Designing a nanobody against an Acidocella response regulator receiver protein

A phenylalanine, set among leucines and acidic side chains, marks the binding site on this response regulator receiver protein from an unclassified Acidocella. All structures and outcomes here are computed, and none has been measured.

Target sequence: MPKKNKSISKSTPLRILIAEDMASIAHLLCDVLKETGYDVVGPVATCVDAAKLVASSQLDAALLDIHLTDGTSYSLAASLVAQNLPFAFMSGDGAGYLPPEFCDRPTIGKPMSFDALLKMVEMLCASSMAGSPESKKIGI

Starting nanobody: QVQLQESGGGLVQPGGSLRLSCAASGSISRMINLGWYRQPPGKQREWVATITSRGNIYYADSVKGRFAISRDNAKNTVYLQMNDLKPEDTAVYYCNAFRRGGESWGQGTQVTVSS

Backbone model:
């Protein structure tokens, strides 16, 4: 006899922005996140389009490739920090080091481990929902 | 945890073909993703191809048009057909299965493309 099978309400899936310039990877990430219960905003391949979606959408977290079609995502990342929107970088092989202002930002390595992807998104979304001081000790 | 075992690797000349198989110890029909990765000598592992539970297929740019991923749910097997092989395709190839709660990897099969 199930005691507590009721999950937390699922009336509105959490919304994840994906900024990734390789279409195959972008669509694969979308498929994975949707299959695991998230909404995806985007995907977009440029910082300009990502910025438009940030301005026009309610987002719970973002995943940013470091290199997008129109340049690096660092200016976009700075605007997300200013807005307190949780995000992580996606870093390709031969990993560039993040600029000092982002050296502590969470990062997912490529090639993508989907288990690592889901753990990262769960952590980012928990940070967004919990914005209070007592939740800080569960990490980034 | 599903166990995965790759087979079908070997030595082949440039321009040749190989078909890799990945046998799973359990049902693959509920996996979110089934895929292939490879690790070239002295390099980091890289993504090759993925097939999703809905049948969507994605390839790395370096193999698109030459490689074809497929699955046979009845045999719990994932395949990678590799055509027009090049020396840069030399690597250990790994099968991957992902579902909520876990990711499984095979032990790898060596593919060597050399004249």
């Amino acid at each position: 006899m199930p005691k507590k099978n009721k999950s937390i309400s699922k009336s509105t899936p959490l919304r994840i922005l994906i900024a990734e310039d390789m279409a195959s990877i972008a669509h694969l990430l979308c498929d994975v996140l949707k299959e695991t219960g998230y909404d995806v905003v985007g995907p977009v391949a440029t910082c300009v389009d990502a910025a438009k979606l940030v301005a026009s959408s309610q987002l719970d977290a973002a995943l940013l490739d470091i290199h997008l079609t129109d340049g690096t995502s660092y200016s976009l990342a700075a605007s997300l920090v200013a807005q307190n929107l949780p995000f992580a970088f996606m870093s390709g092989d031969g990993a560039g080091y993040l600029p000092p202002e982002f050296c502590d930002r969470p990062t997912i390595g490529k090639p993508m481990s989907f288990d690592a992807l889901l753990k990262m998104v769960e952590m980012l979304c928990a940070s967004s929902m919990a914005g209070s001081p007592e939740s800080k000790k569960i990490g980034i | 945890q599903v166990q995965l075992q790759e087979s079908g690797g070997g030595l082949v000349q440039p321009g040749g073909s190989l078909r890799l198989s990945c046998a799973a110890s359990g049902s693959i029909s509920r996996m979110i993703n089934l895929g292939w990765y490879r690790q070239p000598p002295g390099k980091q592992r890289e993504w090759v191809a993925t097939i999703t539970s809905r049948g969507n297929i994605y390839y790395a740019d370096s193999v698109k048009g030459r490689f074809a991923i497929s699955r046979d749910n009845a045999k719990n097997t994932v395949y990678l057909q590799m055509n027009d092989l090049k020396p840069e395709d030399t690597a250990v190839y790994y099968c991957n299965a992902f579902r909520r709660g876990g990711e499984s990897w095979g032990q790898g099969t060596q593919v060597t493309v050399s004249s």

Numbering runs sequentially along each chain, without an antibody scheme. The site spans one helix (S24 to T36), a loop (P111 to S113) and a second helix bearing that phenylalanine, F114, along with D115 and L118. Every substitution is in the binder, and the starting nanobody is initially the best design so far.

1. Is I32->F/Y58->S/Y59->V predicted to outperform the starting design? No, it does far worse, with no reliable pose. Originally, binder I32 rests against target E35 and Y59 grazes S24, while Y58 in CDR2 lies across S24, H27, L28 and D31, hydrogen-bonding to D31. Serine cannot cover that surface, though the other substitutions may also contribute.

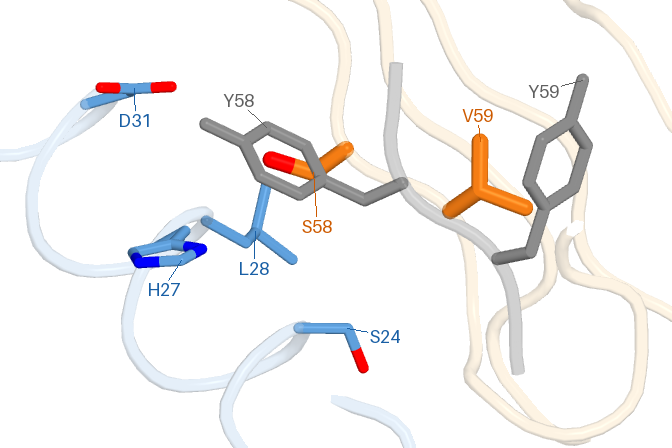
Y58->S and Y59->V near target S24, H27, L28 and D31, with old side chains gray, new ones orange and target residues blue. Here and below, any dashes link polar atoms that lie close in one sampled model; the text counts only contacts that most of the models share.

2. How does Y58->Q alone compare with the best design so far? Predicted binding is far weaker, and the model cannot place the nanobody confidently. Glutamine can form hydrogen bonds but has no ring, which suggests that target H27 and L28 need a broad face against them.

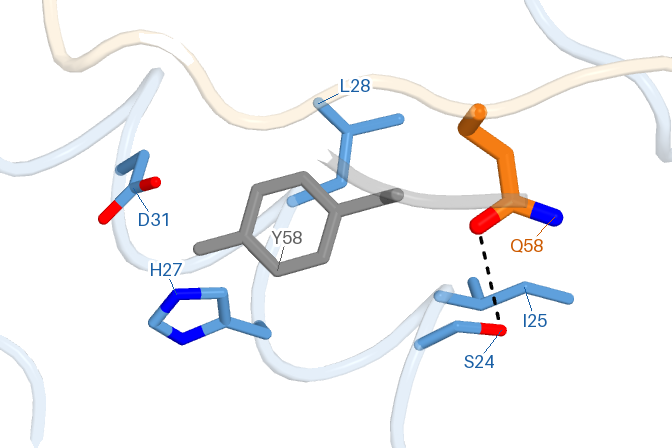
Y58->Q beside target S24, I25, H27, L28 and D31.

3. If we swap in N33->L, does the modelled grip change? Yes, it weakens. In CDR1, the binder's asparagine packs against target F114; leucine keeps that contact and adds V32. The extra hydrophobic contact looks attractive, so the contacts do not explain the loss.

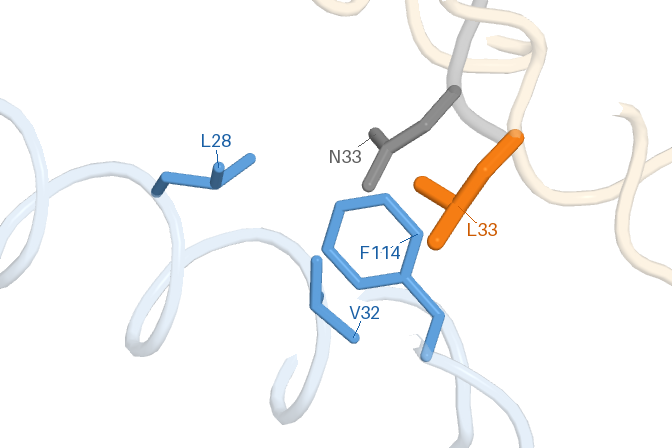
N33->L among target L28, V32 and F114.

4. Would I32->Y/Y58->F/G102->S help or hurt the predicted interaction? It hurts badly, leaving no dependable pose. Phenylalanine keeps the ring at binder position 58 but lacks the hydroxyl that bonds to target D31. That may matter, but so may the added bulk at I32, beside target E35, or at G102, which skims D115.

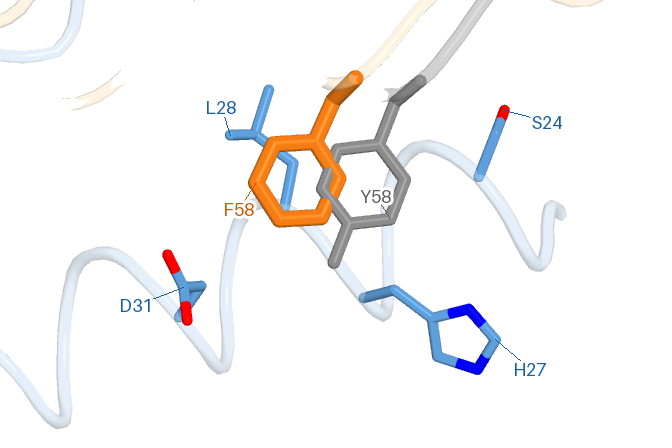
Y58->F beside target S24, H27, L28 and D31.

5. Does T52->I enhance predicted affinity, reduce it or leave it alone? It is about neutral. The binder's CDR2 threonine only brushes target L28 and D31, whereas isoleucine packs against both. Closer contact brings no clear gain, and the substitution is not kept.

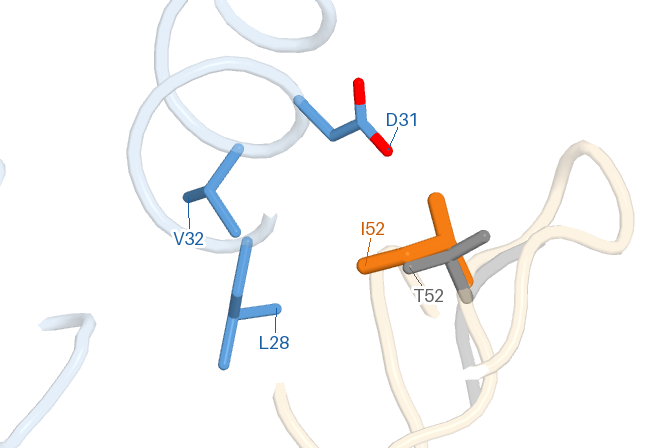
T52->I near target L28, D31 and V32.

6. Is I32->V/Y58->R/F98->Y expected to beat the best design so far? No, it falls far short, and its placement is uncertain. Arginine could in principle pair with target D31, but it replaces the flat tyrosine ring. Meanwhile binder F98, in CDR3, gains a hydroxyl where it meets target F114, D115 and L118, and position 32 shrinks. Their effects cannot be separated.

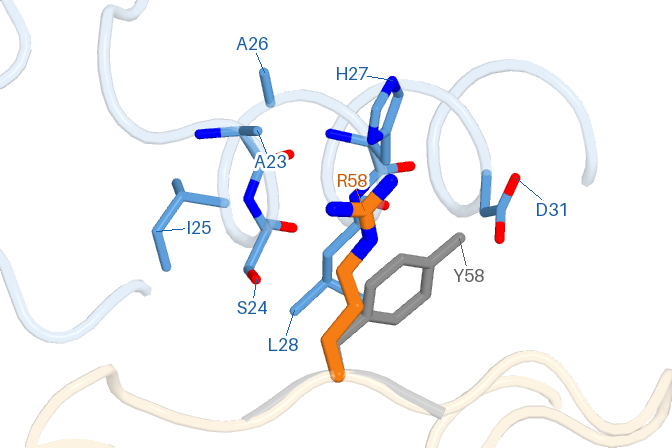
Y58->R, overlaid on the earlier design's pose, along target A23 to L28 and D31.

7. How does I32->G/T50->L/Y58->L bind by comparison? Far more weakly, the model predicts, with no settled arrangement. Glycine removes the binder side chain touching target E35, leucine enlarges T50 where it already meets L28, and position 58 loses both ring and hydroxyl. Any of these could disturb the fit.

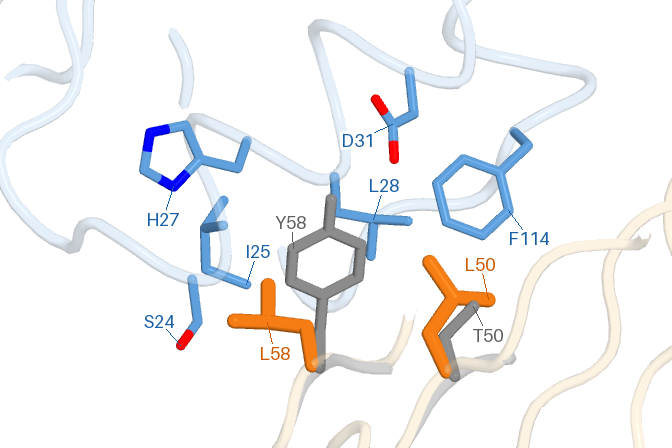
Y58->L and T50->L, overlaid on the earlier design's pose, near target S24, I25, H27, L28, D31 and F114.

8. With I32->Y/R54->Y/F98->Y swapped in, does the predicted hold differ? Yes, it is much poorer, and no credible pose emerges. Binder R54 gives up its salt bridge to target E35, and tyrosines enlarge positions 32 and 98. Crowding around E35 is one possible cause, but this variant cannot establish it.

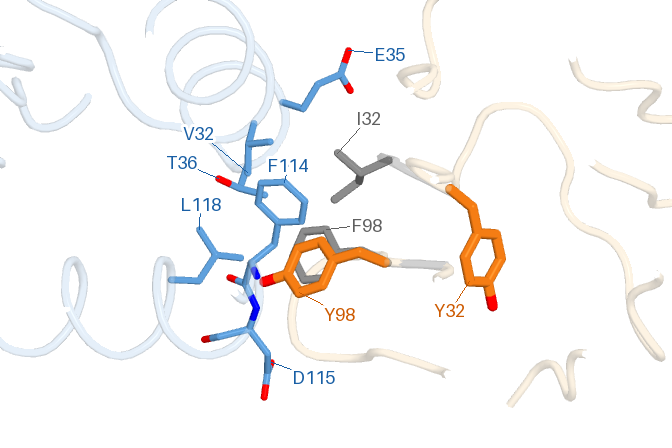
F98->Y and I32->Y, overlaid on the earlier design's pose, near target V32, E35, T36, F114, D115 and L118.

9. Would Y58->N help or hurt in the model? It hurts greatly, and the docking becomes unreliable. Asparagine is probably too short to span target S24 through D31 as tyrosine does. As with glutamine, a polar amide appears to be no substitute for the ring and its hydroxyl.

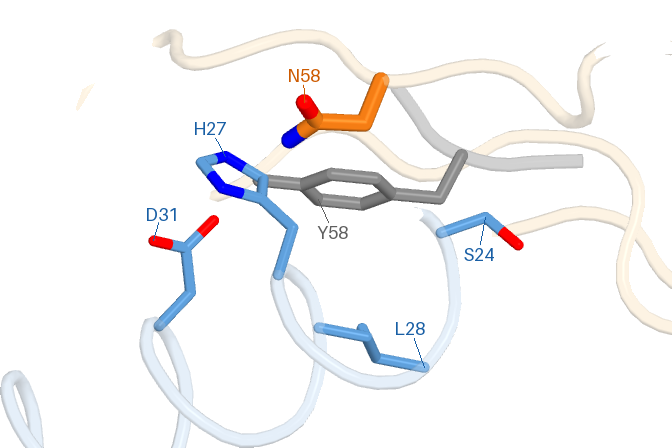
Y58->N beside target S24, H27, L28 and D31.

10. Is I32->F/T52->K/Y58->W enhancing, reducing or neutral for computed affinity? It is strongly reducing, with no trustworthy pose. Tryptophan keeps position 58 aromatic but changes its shape and hydrogen-bonding geometry. Lysine brings charge near target L28 and D31, and phenylalanine adds bulk by E35, so tryptophan cannot be blamed alone.

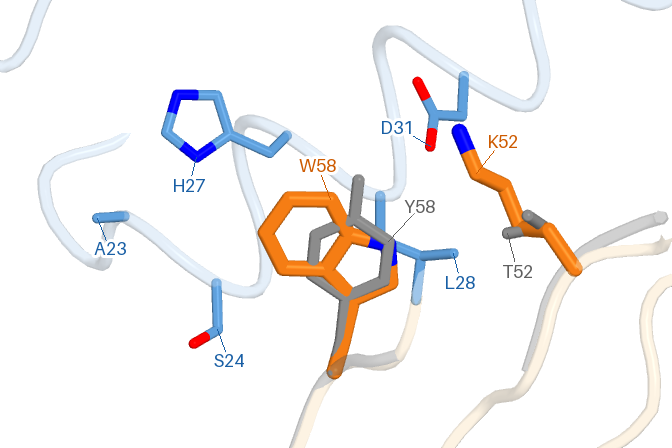
Y58->W and T52->K, overlaid on the earlier design's pose, near target A23, S24, H27, L28 and D31.

11. Does R54->K/N56->D/R100->Q improve on the best design so far? No, predicted binding is far worse and the pose is unresolved. Originally, binder R54 pairs with target E35, N56 hydrogen-bonds to D31, and R100 packs against T36 and bonds to its backbone. Aspartate at 56 would put like charges together, a plausible but untested cause.

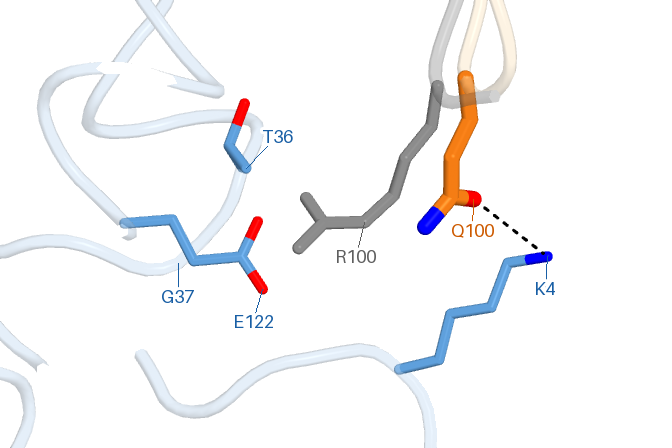
R100->Q near target K4, T36, G37 and E122.

12. How does E103->N compare? It is predicted to bind much more weakly, without a convincing pose. The binder's CDR3 glutamate lies against target D115 and hydrogen-bonds to its backbone and to S113. Shorter, uncharged asparagine may be unable to reproduce that arrangement at the start of the helix.

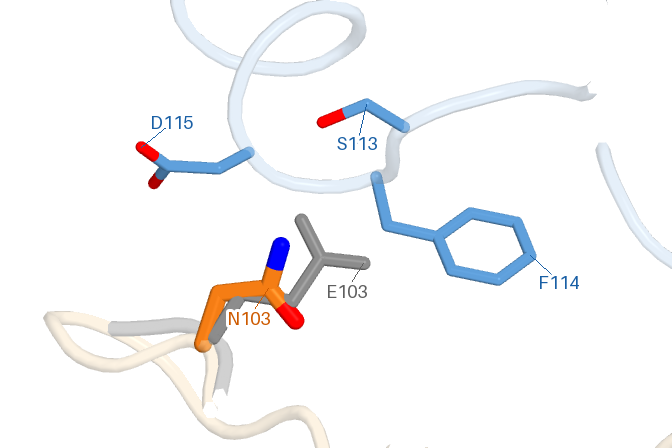
E103->N, overlaid on the earlier design's pose, beside target S113, F114 and D115.

13. If E103->Y goes in instead, does the modelled hold change? Yes, it drops sharply, again with no clear placement. Tyrosine has ample reach but lacks the carboxylate that meets target S113 and the D115 backbone. Both replacements suggest that the starting design depends on glutamate here.

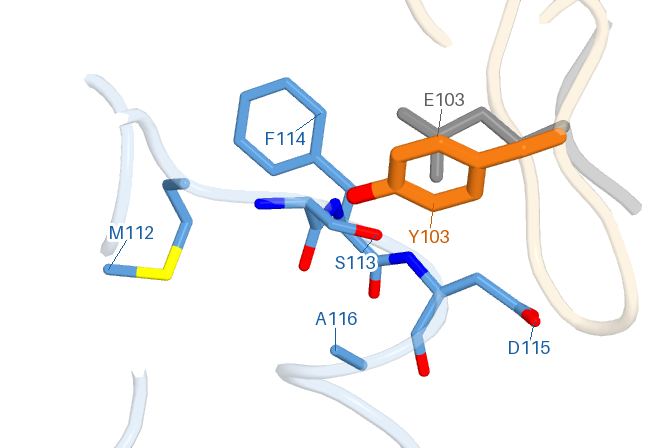
E103->Y, overlaid on the earlier design's pose, along target M112 to A116.

14. Would R54->S/F98->W/R100->P help or hurt predicted binding? It helps, and this becomes the best design so far. Binder W98 keeps phenylalanine's contacts with target F114, D115 and L118, reaches V32 and hydrogen-bonds to D115, a good match for a large ring carrying an NH. P100 packs on L118 instead of T36, and the G101 backbone gains a bond to D115. The gain comes despite losing the E35 salt bridge and the bond from binder E103 to S113. No single substitution can take the credit.

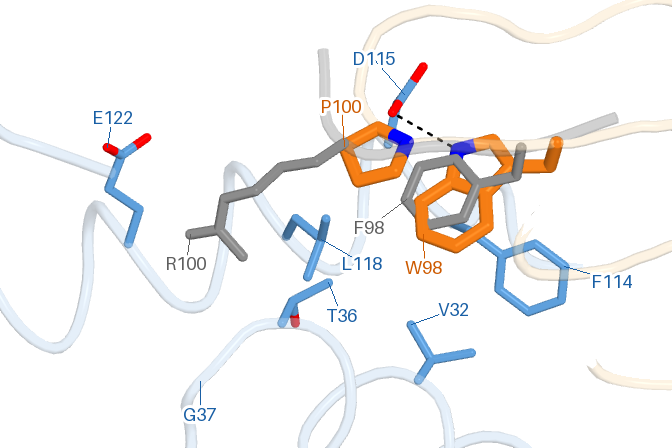
F98->W and R100->P near target V32, T36, G37, F114, D115, L118 and E122.

15. On this new background, is T52->V enhancing, reducing or neutral? It enhances predicted affinity and is carried forward. Valine packs against target D31, which threonine only brushed. Binder S53 now hydrogen-bonds to E35, and S54 bonds to D31 and packs on E35, while I32 leaves E35. Valine may help by settling the loop. Isoleucine was neutral, but on a different background, so size need not be the distinction.

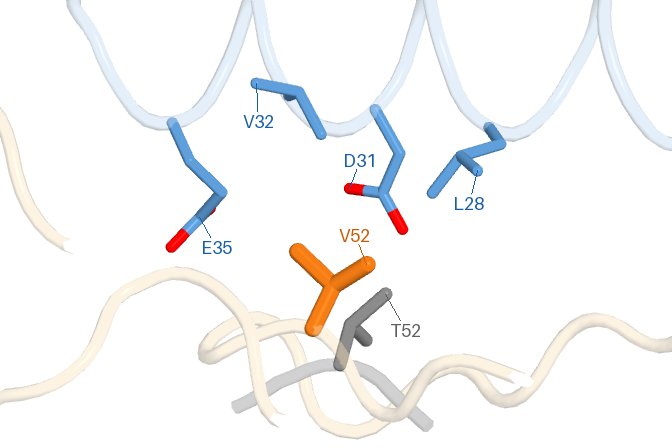
T52->V near target L28, D31, V32 and E35.

16. Is P100->Y predicted to outperform the best design so far? No, it does worse. Proline sits against target L118, whereas tyrosine only skims E35, T36 and L118. Binder G101 loses its backbone bond to D115, and the return of the E103 bond to S113 does not compensate. Proline's rigidity may hold CDR3 in a useful shape.

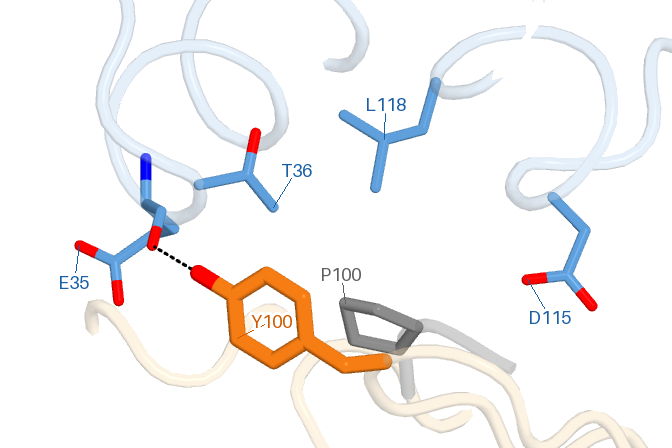
P100->Y near target E35, T36, D115 and L118.

17. How does S53->L/N56->R/R99->K bind by comparison? Predicted binding is far weaker. Binder R56 turns a hydrogen bond to target D31 into a salt bridge, and I32 returns to E35. However, L53 cannot make serine's bond to E35, and S54 loses its contacts with D31 and E35. Position 99 grazes D115 either way. The small polar network seems worth more than the new charge pair.

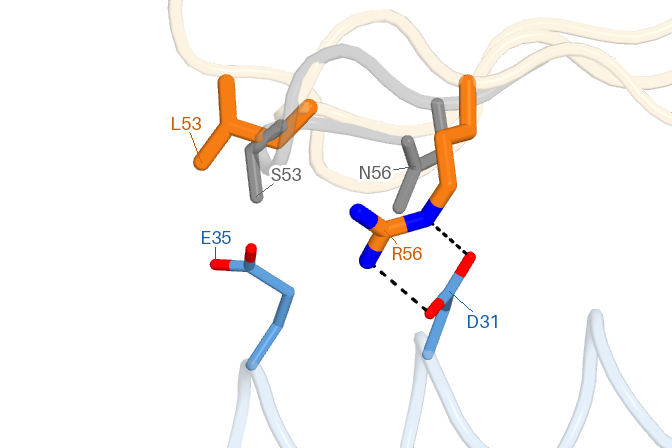
N56->R and S53->L beside target D31 and E35.

18. If we swap in N33->T, does the modelled grip change? Yes, it improves, and the substitution is kept. Threonine packs against target F114 just as asparagine does, so the contacts do not explain the gain. Its compact, branched shape may fit better than asparagine or leucine, though leucine was tried on the starting background.

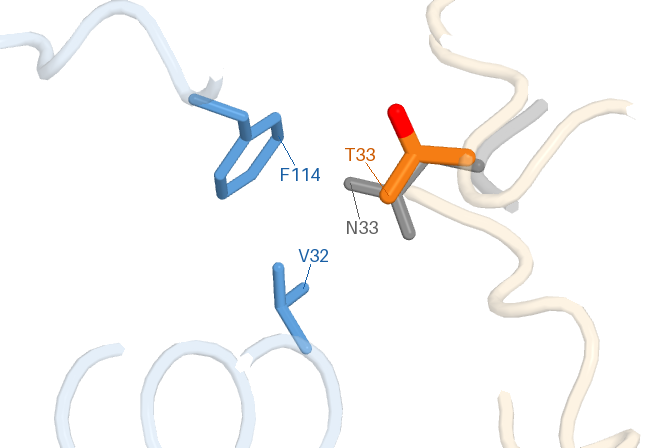
N33->T beside target V32 and F114.

The best design overall carries N33->T/T52->V/R54->S/F98->W/R100->P. It has a confidently modelled interface and is predicted to bind far better than the start.

Final nanobody: QVQLQESGGGLVQPGGSLRLSCAASGSISRMITLGWYRQPPGKQREWVATIVSSGNIYYADSVKGRFAISRDNAKNTVYLQMNDLKPEDTAVYYCNAWRPGGESWGQGTQVTVSS

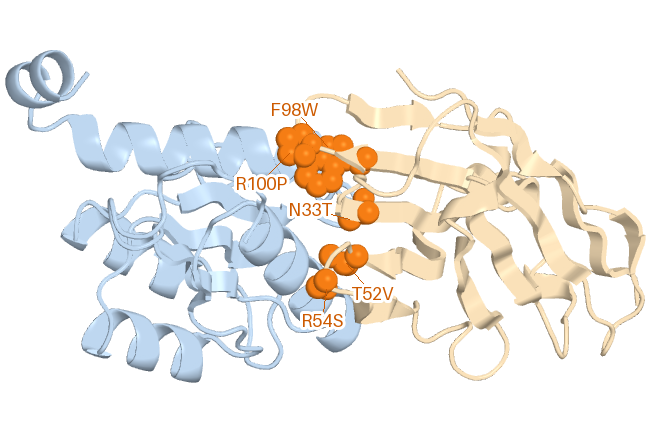
The whole final complex, with the target pale blue, the binder pale orange and side chains that differ from the start as orange spheres.

What does this target want from a binder? Along its first helix, the predictions favor tyrosine at binder position 58, covering target H27 and L28 and bonding to D31; every variant replacing it fares far worse. They favor valine at 52 and small polar residues at 53, 54 and 56, which hydrogen-bond to D31 and E35. Binder T50 and framework W47 add packing on L28, and framework Y37 meets P111.

Around target F114, D115 and L118, the predictions favor compact threonine at 33 and tryptophan at 98 together with proline at 100, though tryptophan is never tested alone. Glutamate at 103 is safest retained, since the starting design tolerates neither replacement, although its contacts fade in the final model. They disfavor leucine at 33, tyrosine at 100 and trading the small CDR2 residues for bulkier ones, even when that creates a salt bridge.